# Reshaping a nanobody against a bacterial monooxygenase

A phenylalanine sits on one strand of the target, an antibiotic biosynthesis monooxygenase from Pseudomonadota, offering a binder a broad, oily ring to lean on. Here a script changes a nanobody aimed at that site, each round building on the best design so far, the incumbent. Every structure and verdict below comes from prediction, with no affinity ever measured.

Target sequence: MISRRTLIGWLALAPLLASAEENQQQAPKSDTAEQMYGLIGQLVAAPGKRDELASILINGIAGMPGCLSYIVSNDLQDDNALWVTEVWQSKAQHGASLSLDSVRQAIAKGRPLIAGFGQRVETLPLGGQGV

Starting nanobody: QVQLQESGGGLVQAGGSLRLSCAASGSISIIDYMGWYRQAPGKQRELVAHSAYNGYTKYADSVKGRFTISRDNAKNTVYLQMNSLKPEDTAVYYCNAKELIGSAHWYPYWGQGTQVTVSS

Co-folded model of the target and the binder:
């Protein structure tokens, strides 16, 4: 995926610039646009603490630049487990969220309620309804 | 940046004991999870035991009653006491730590592993 010069050279020739392709609004960001970044992870709450942990996580998420989706879900098989599913415009924007006071405060409140961690998966989101 | 250093592996006869140690160092405030995974040749890495910061522990079924995990939060160190060792316990044992970061997710750190070999 390193050879960009052929694509750039053709786009500079301009006949396509006058075409209906620019009028169709189907063009994505340039080929160098940042890729979306996804996370799916499981937290295991201390016994009896799952609802409190979920509330802390949901309430701690406010106005995160670049976050396209953030969902906290109960595990239907393990009464102590939560799943968190996240989609971000970029990995860099996810990294920047770690400095937000609201995120740091939610982590501090939630930490004593966590008994363990389950699976964690990084993903490359390709799109979908709601993003 | 967190670094994990395992020690205590080696060769032992079946029925014997070993104690693994893993110390975390570097730029850390709290490590939310410390534990042990193992990988035998040709097998997937599997959880052996973990200890959460709040004292909760979990063990793989295959090691319950024989292995004990303990943790010293002041030293950022986790221990695995392995008793009644079997040849099936032969594997590279990896220390794992997780730091809760960001939006209710964590960053994993891995040690380089220590070989445990149980002879029959």
């Amino acid at each position: 995926m390193i050879s960009r010069r052929t694509l750039i050279g053709w786009l500079a020739l301009a006949p396509l610039l006058a075409s209906a392709e620019e009028n169709q609004q189907q063009a994505p960001k340039s080929d160098t646009a940042e890729q979306m970044y996804g996370l799916i992870g499981q937290l295991v709450a201390a016994p009896g603490k799952r609802d409190e942990l979920a509330s802390i996580l949901i309430n701690g998420i406010a106005g995160m630049p670049g976050c396209l989706s953030y969902i906290v879900s109960n595990d239907l098989q393990d009464d102590n487990a939560l799943w968190v599913t996240e989609v971000w415009q970029s990995k860099a924007q996810h990294g920047a969220s770690l400095s937000l006071d609201s995120v740091r405060q939610a982590i501090a409140k939630g930490r004593p309620l966590i008994a363990g961690f389950g699976q964690r998966v990084e993903t490359l989101p390709l799109g979908g309804q709601g993003v | 940046q967190v670094q994990l250093q395992e020690s205590g592996g080696g060769l032992v006869q079946a029925g014997g004991s070993l104690r693994l140690s893993c110390a975390a160092s570097g730029s850390i405030s709290i490590i939310d999870y410390m534990g042990w995974y193992r990988q035998a040749p040709g097998k997937q890495r599997e959880l052996v035991a973990h200890s959460a910061y709040n004292g909760y522990t979990k063990y793989a079924d295959s090691v319950k009653g024989r292995f004990t995990i303990s943790r010293d939060n002041a030293k950022n160190t986790v221990y695995l006491q392995m008793n009644s060792l079997k040849p099936e316990d032969t594997a590279v044992y990896y220390c794992n730590a997780k730091e809760l970061i960001g939006s209710a997710h964590w960053y994993p750190y891995w040690g380089q592993g220590t070989q445990v070999t149980v002879s029959s």

That ring is the target's Phe117, and the nanobody begins with Asp32, Tyr33, Lys98, Leu100 and Trp106 gathered around it. Of its three binding loops, CDR1 also meets the target's helical Arg111, CDR2 covers target Ala115, and CDR3 stretches toward target Tyr70 and His94.

## Round 1: Asn54Gly + Lys98Glu

For Asn54Gly + Lys98Glu, the predicted effect is negative. In the incumbent, CDR2's Asn54 hydrogen-bonds to the backbone of target Ile114, and CDR3's Lys98 lies against target Phe117. Glycine has no side chain to offer and glutamate reverses a charge, but the variant cannot be placed reliably, so neither can be singled out.

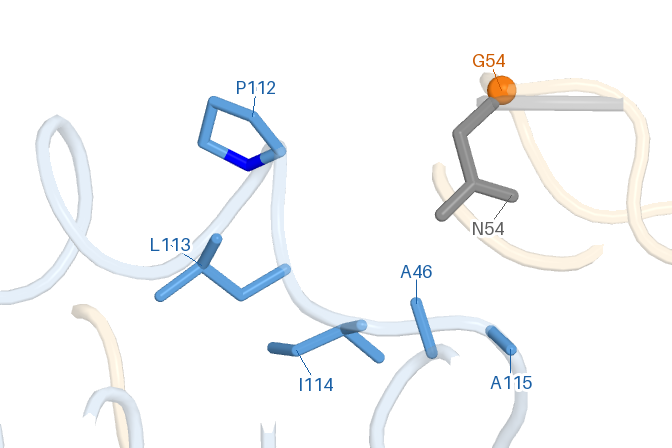
Asn54Gly laid onto the earlier pose near target Pro112, Ile114 and Ala115, with the old side chain gray, the new residue orange and the target blue. Only one of the repeated predictions is pictured each time, with dashes for its possible hydrogen bonds; only those that persist from model to model count as bonds in the text.

## Round 2: Tyr33Trp + Gly102Asp

Tyr33Trp + Gly102Asp has a negative predicted effect. Binder Tyr33 rests on target Phe117, while Gly102 in CDR3 grazes target Leu98, Val103 and Ile107. No dependable pose emerges. The bigger ring may not fit, or a charge may be unwelcome among those hydrophobic residues.

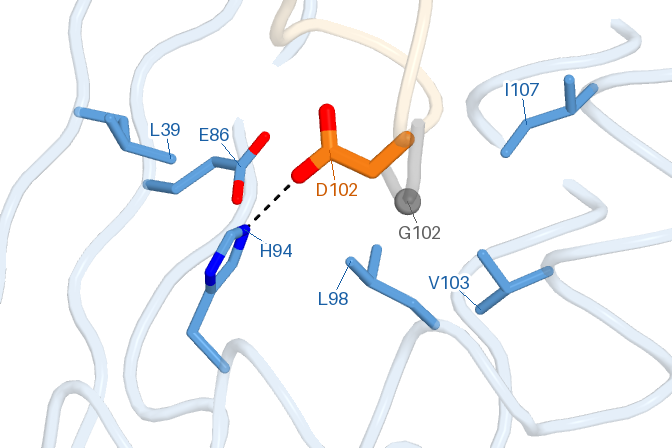
Gly102Asp among target Glu86, Leu98, Val103 and Ile107.

## Round 3: Ile101Leu + Ser103Pro

With Ile101Leu + Ser103Pro, the predicted effect is strongly positive, and both CDR3 changes are kept. Proline gives up serine's backbone hydrogen bond to target Tyr70, but stays against that ring and adds target Ile61. Leu101 only brushes target Leu98, where isoleucine packed.

Nearby contacts rearrange: binder Ala104 trades target Leu57 for Val84, and binder Tyr53 picks up target Arg111. Proline plausibly stiffens the loop while matching a nonpolar patch, though the credit belongs to the pair.

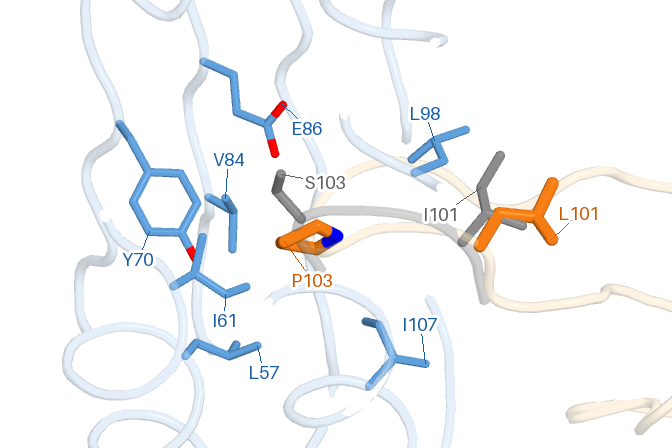
Ser103Pro and Ile101Leu beside target Ile61, Tyr70 and Leu98.

## Round 4: Gly102Phe

The predicted effect of Gly102Phe is strongly negative. Glycine skims target Leu98 and Ile107, and with phenylalanine the nanobody finds no convincing placement. Hydrophobic surroundings alone do not justify a large ring, and the loop may need glycine's small size or flexibility.

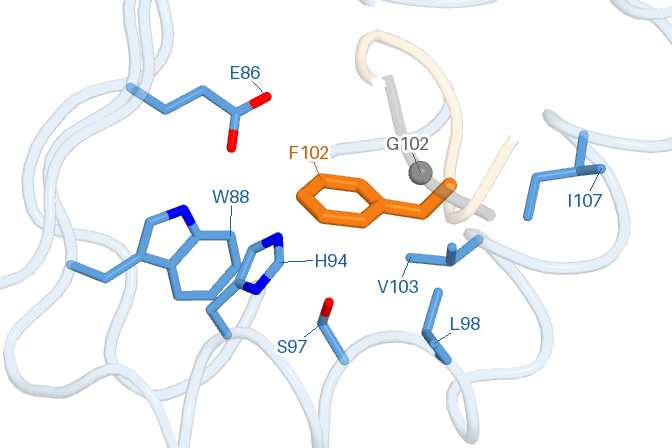
Gly102Phe near target Trp88, His94, Leu98 and Ile107.

## Round 5: Tyr33Leu

Tyr33Leu brings a positive predicted effect and joins the incumbent. This CDR1 leucine keeps tyrosine's contact with target Phe117 and adds the adjacent Gly116. A compact aliphatic side chain seems to settle against this strand better than a ring does.

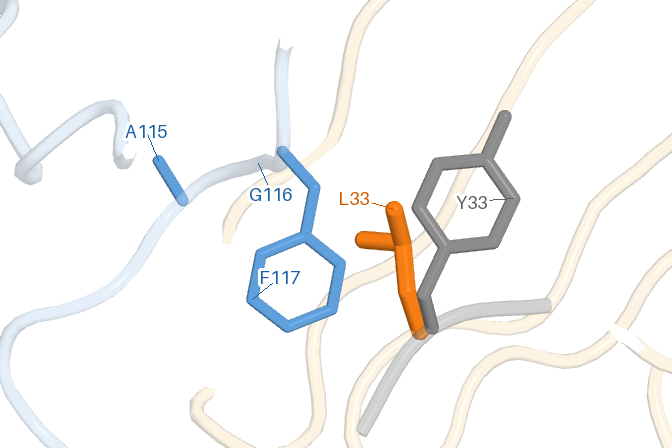
Tyr33Leu alongside target Ala115, Gly116 and Phe117.

## Round 6: Tyr56Leu

For Tyr56Leu, the predicted effect is strongly negative. The CDR2 tyrosine covers target Pro47 and Ala115, whereas the leucine variant has no trustworthy pose. Aromatic rings often stack well on proline, and a branched side chain may be a poor substitute for that flat face.

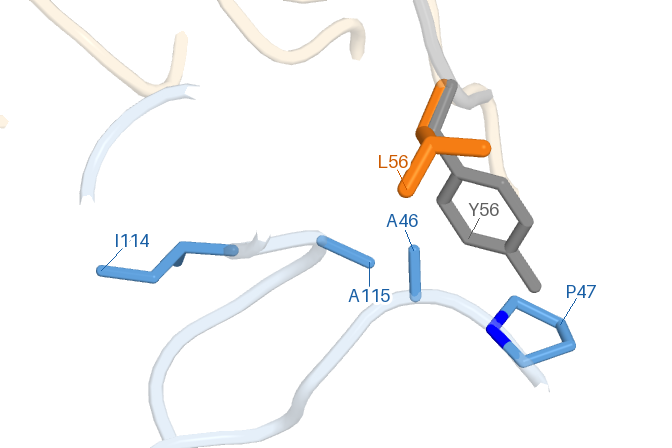
Tyr56Leu laid onto the earlier pose, near target Ala46, Pro47 and Ala115.

## Round 7: Tyr56Phe

Tyr56Phe gives a negative predicted effect, milder than leucine's. The ring holds on to target Ala115 but exchanges Pro47 for Ala46. Aromatic shape apparently supplies part of what this position needs. Tyrosine's hydroxyl may help orient the ring, although no hydrogen bond is seen to explain its advantage.

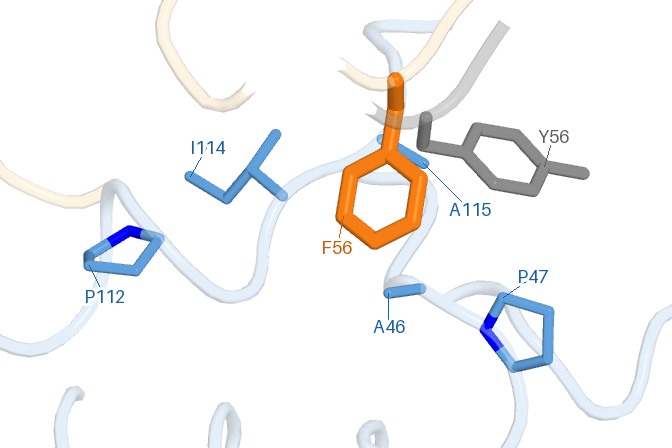
Tyr56Phe with target Ala46, Pro47 and Ala115.

## Round 8: Leu101Ile + Pro103Asp

Together, Leu101Ile + Pro103Asp have a strongly negative predicted effect. Binder position 101 stays in light contact. Asp103 still meets target Ile61 and Tyr70, but brings its negative charge close to target Glu86. The pose shifts, and binder Ala104 loses its packing and backbone hydrogen bond with that glutamate. Repulsion is a likely contributor, though it is not tested alone.

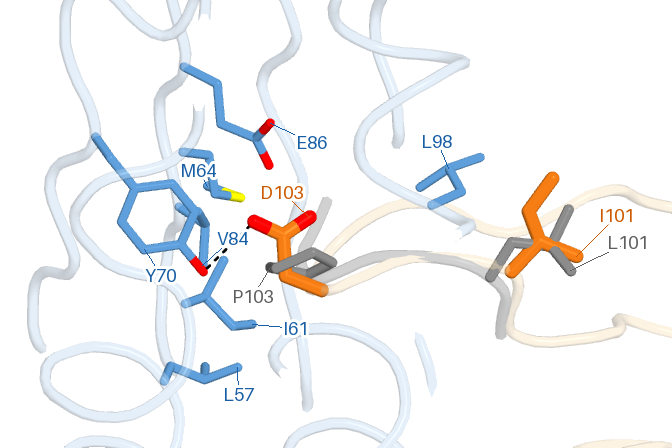
Pro103Asp and Leu101Ile near target Ile61, Tyr70, Glu86 and Leu98.

## Round 9: Leu101Gln + His105Phe

The predicted effect of Leu101Gln + His105Phe is negative. Binder His105 rests on target His94 and hydrogen-bonds to Arg120; phenylalanine instead lies against target Leu39, Arg120 and Glu122. Binder Gln101 gains a backbone hydrogen bond to target His94. Meanwhile the nanobody moves, and its Ile30 and Asp32 stop packing against target Arg111, so local gains may carry a cost in another loop.

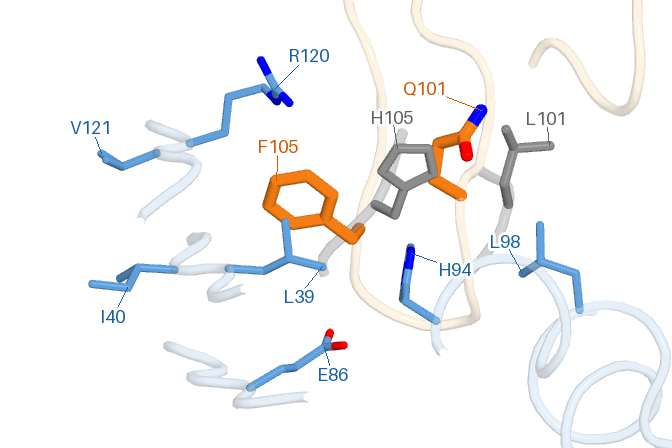
His105Phe and Leu101Gln among target Leu39, His94 and Arg120.

## Round 10: Leu33Phe

Leu33Phe has a negative predicted effect. The ring extends leucine's footprint on target Gly116 and Phe117 to Ile114 and Ala115. However, binder Ala52, Tyr53 and Tyr56 lose target Ala115, Arg111 and Pro47, respectively. Extra bulk here appears to unseat CDR2, which fits leucine's earlier advantage over tyrosine.

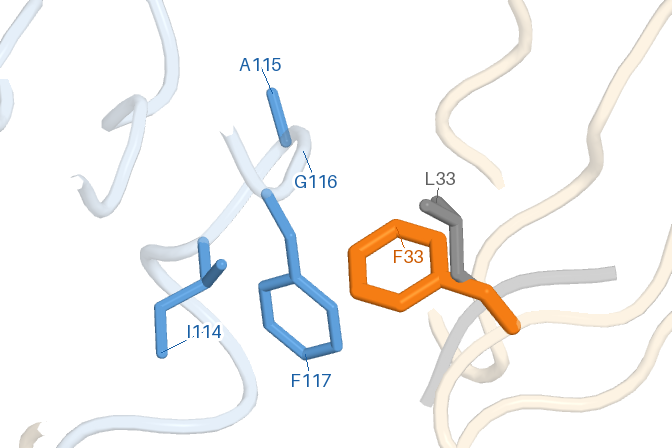
Leu33Phe along target Ile114, Ala115, Gly116 and Phe117.

## Round 11: Pro103Ser + His105Glu

With Pro103Ser + His105Glu, the predicted effect is strongly negative. Serine hydrogen-bonds to target Tyr70 and Glu86, and glutamate forms a salt bridge with target Arg120. Yet proline's contact with target Ile61 disappears and the pose moves. The new polar bonds may not repay the lost packing and the cost of shedding water.

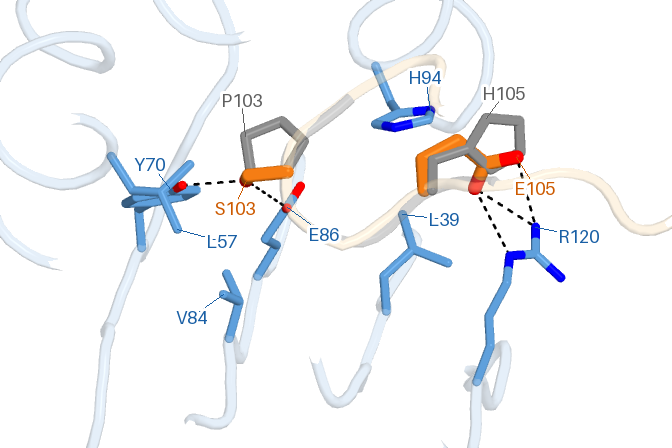
Pro103Ser and His105Glu near target Tyr70, Glu86, His94 and Arg120.

## Round 12: Ile30Thr + Asp32Thr

Ile30Thr + Asp32Thr is about neutral in predicted effect, so the incumbent stays. Binder position 30 loosens its contact with target Arg111, and position 32 loses its salt bridge to that arginine while gaining target Ile114. New backbone hydrogen bonds from binder Ser29 and Ile31 to the same arginine may compensate.

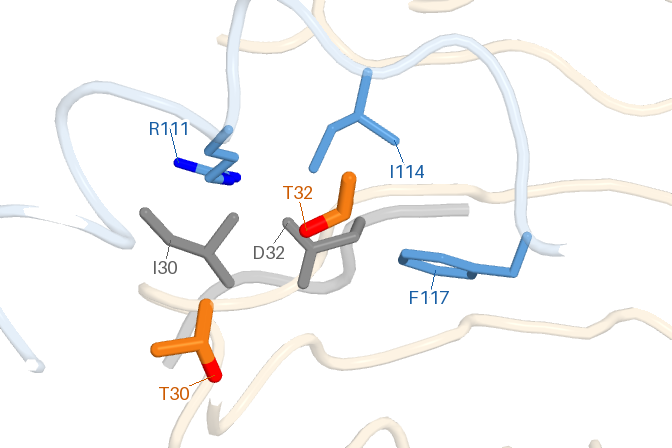
Asp32Thr and Ile30Thr beside target Arg111, Ile114 and Phe117.

## Round 13: Lys98Ile + Pro108Thr

For Lys98Ile + Pro108Thr, the predicted effect is positive, and both changes carry forward. Isoleucine meets target Phe117 as lysine did, while binder position 108 has no lasting target contact either way. Binder His105 gains target Leu98, and binder Leu33 loses target Gly116. An uncharged neighbor may suit the phenylalanine better, but threonine could also matter through the loop's shape.

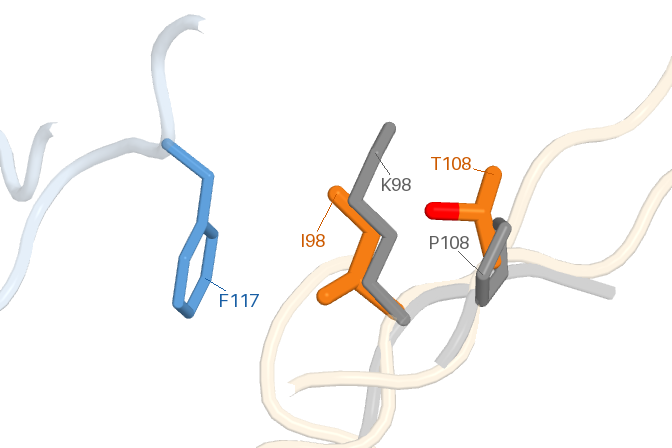
Lys98Ile and Pro108Thr with target Phe117.

## Round 14: Ser29Asp + His105Tyr

Ser29Asp + His105Tyr leaves the prediction essentially unchanged and is not kept. Binder position 29 makes no steady contact before or after. Tyrosine retains target His94 and Leu98 and adds Leu39 and Arg120, but binder Ala104 loses its backbone hydrogen bond to target Glu86, perhaps canceling the gain.

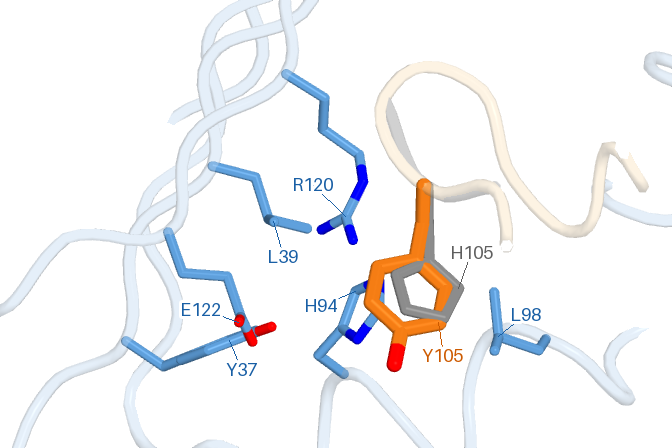
His105Tyr among target Leu39, His94, Leu98 and Arg120.

## Round 15: Asp32Gly + Tyr56Ser

Asp32Gly + Tyr56Ser produces a strongly negative predicted effect. Glycine forfeits the salt bridge with target Arg111 and hardly reaches Phe117. Serine leaves target Pro47 and only grazes Ala115, whose backbone also loses a hydrogen bond from binder His50. Two loops give up packing at once, and their shares of the loss cannot be separated.

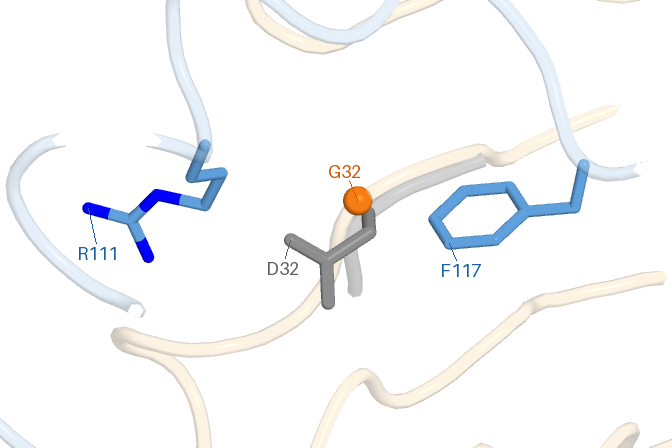
Asp32Gly next to target Arg111 and Phe117.

## Round 16: Pro103Ile + Trp106Tyr

The predicted effect of Pro103Ile + Trp106Tyr is strongly negative. Isoleucine swaps target Ile61 for Val84. Tyrosine loses tryptophan's contact with target Gly41, while adding hydrogen bonds to the target backbone at Gln42, Gly118 and Gln119. Proline's rigidity, tryptophan's breadth or both may be worth more than those bonds.

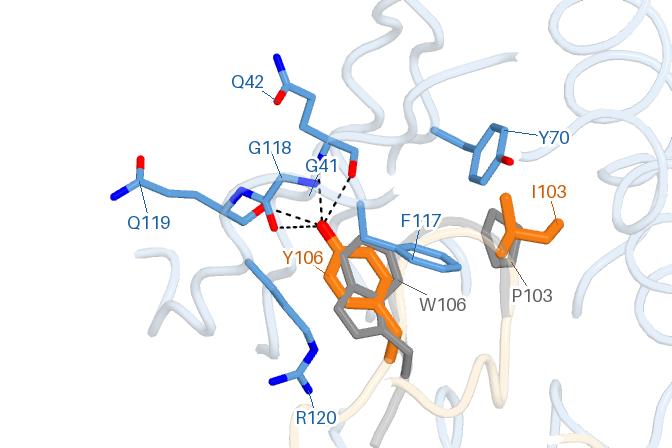
Trp106Tyr and Pro103Ile near target Gly41, Tyr70, Phe117 and Arg120.

## Round 17: Ile30Val

Ile30Val has a roughly neutral predicted effect, and isoleucine remains. Both side chains lean on target Arg111, suggesting that the extra carbon adds little here.

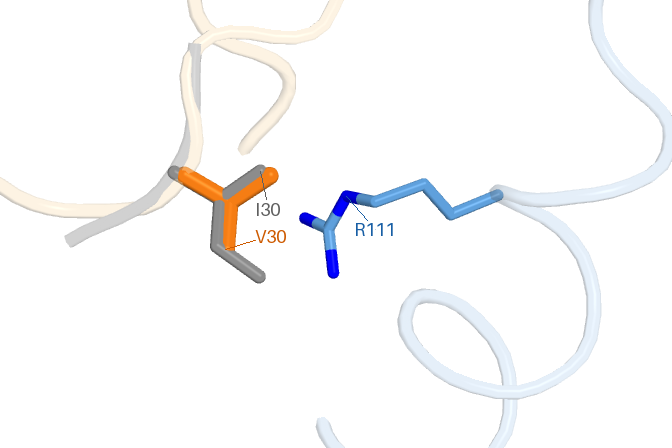
Ile30Val beside target Arg111.

## Round 18: Gly102Ile + His105Tyr

With Gly102Ile + His105Tyr, the predicted effect is negative. Where glycine made only glancing contact, isoleucine presses against target Met64, Glu86, Trp88, Leu98 and Val103. Tyrosine gains target Leu39 and Arg120 but loses Leu98. The richer contacts do not explain the decline. Tyrosine was tolerated in round 14, so suspicion falls on losing glycine, without proof.

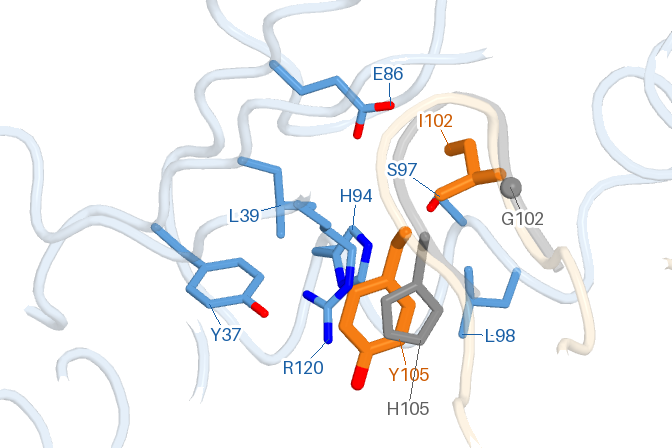
His105Tyr and Gly102Ile among target Leu39, Glu86, His94 and Leu98.

## The resulting design

The best design carries Tyr33Leu + Lys98Ile + Ile101Leu + Ser103Pro + Pro108Thr. Against the start, the predicted effect is strongly positive, and the interface is modelled with confidence.

Final sequence: QVQLQESGGGLVQAGGSLRLSCAASGSISIIDLMGWYRQAPGKQRELVAHSAYNGYTKYADSVKGRFTISRDNAKNTVYLQMNSLKPEDTAVYYCNAIELLGPAHWYTYWGQGTQVTVSS

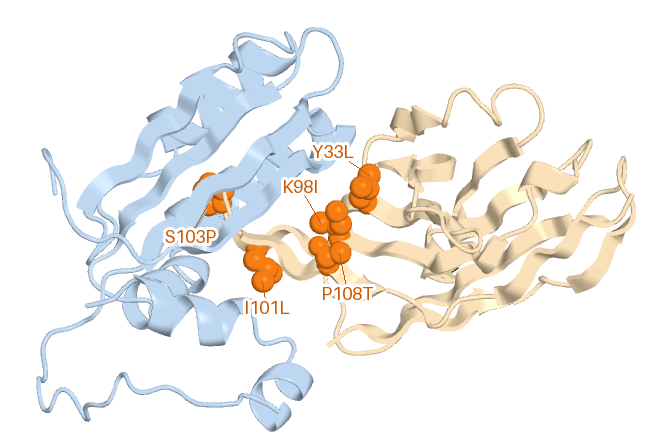
The whole final complex, with the target pale blue, the nanobody pale orange and side chains that differ from the start as orange spheres.

## What this target wants

The predictions favor a nonpolar collar around target Phe117, built from binder Leu33, Ile98, Leu100 and Trp106. At position 33, leucine does better than tyrosine or phenylalanine. At binder position 56, over target Pro47 and Ala115, the preference reverses: tyrosine leads, phenylalanine trails and leucine falls far behind.

In CDR3, they favor Gly102 followed by Pro103, with the proline against target Leu57, Ile61 and Tyr70, although proline, like Trp106, is only tested in paired changes. There seems to be more latitude at binder position 30 (isoleucine or valine) and, judging from pairs, at 32 (aspartate or threonine) and 105 (histidine or tyrosine).

They argue against bulk at binder position 102, a negative charge near target Glu86, and trimming binder positions 32 and 56 together. Added hydrogen bonds or packing often accompany a poorer prediction, so weigh each new contact against what the rest of the nanobody gives up.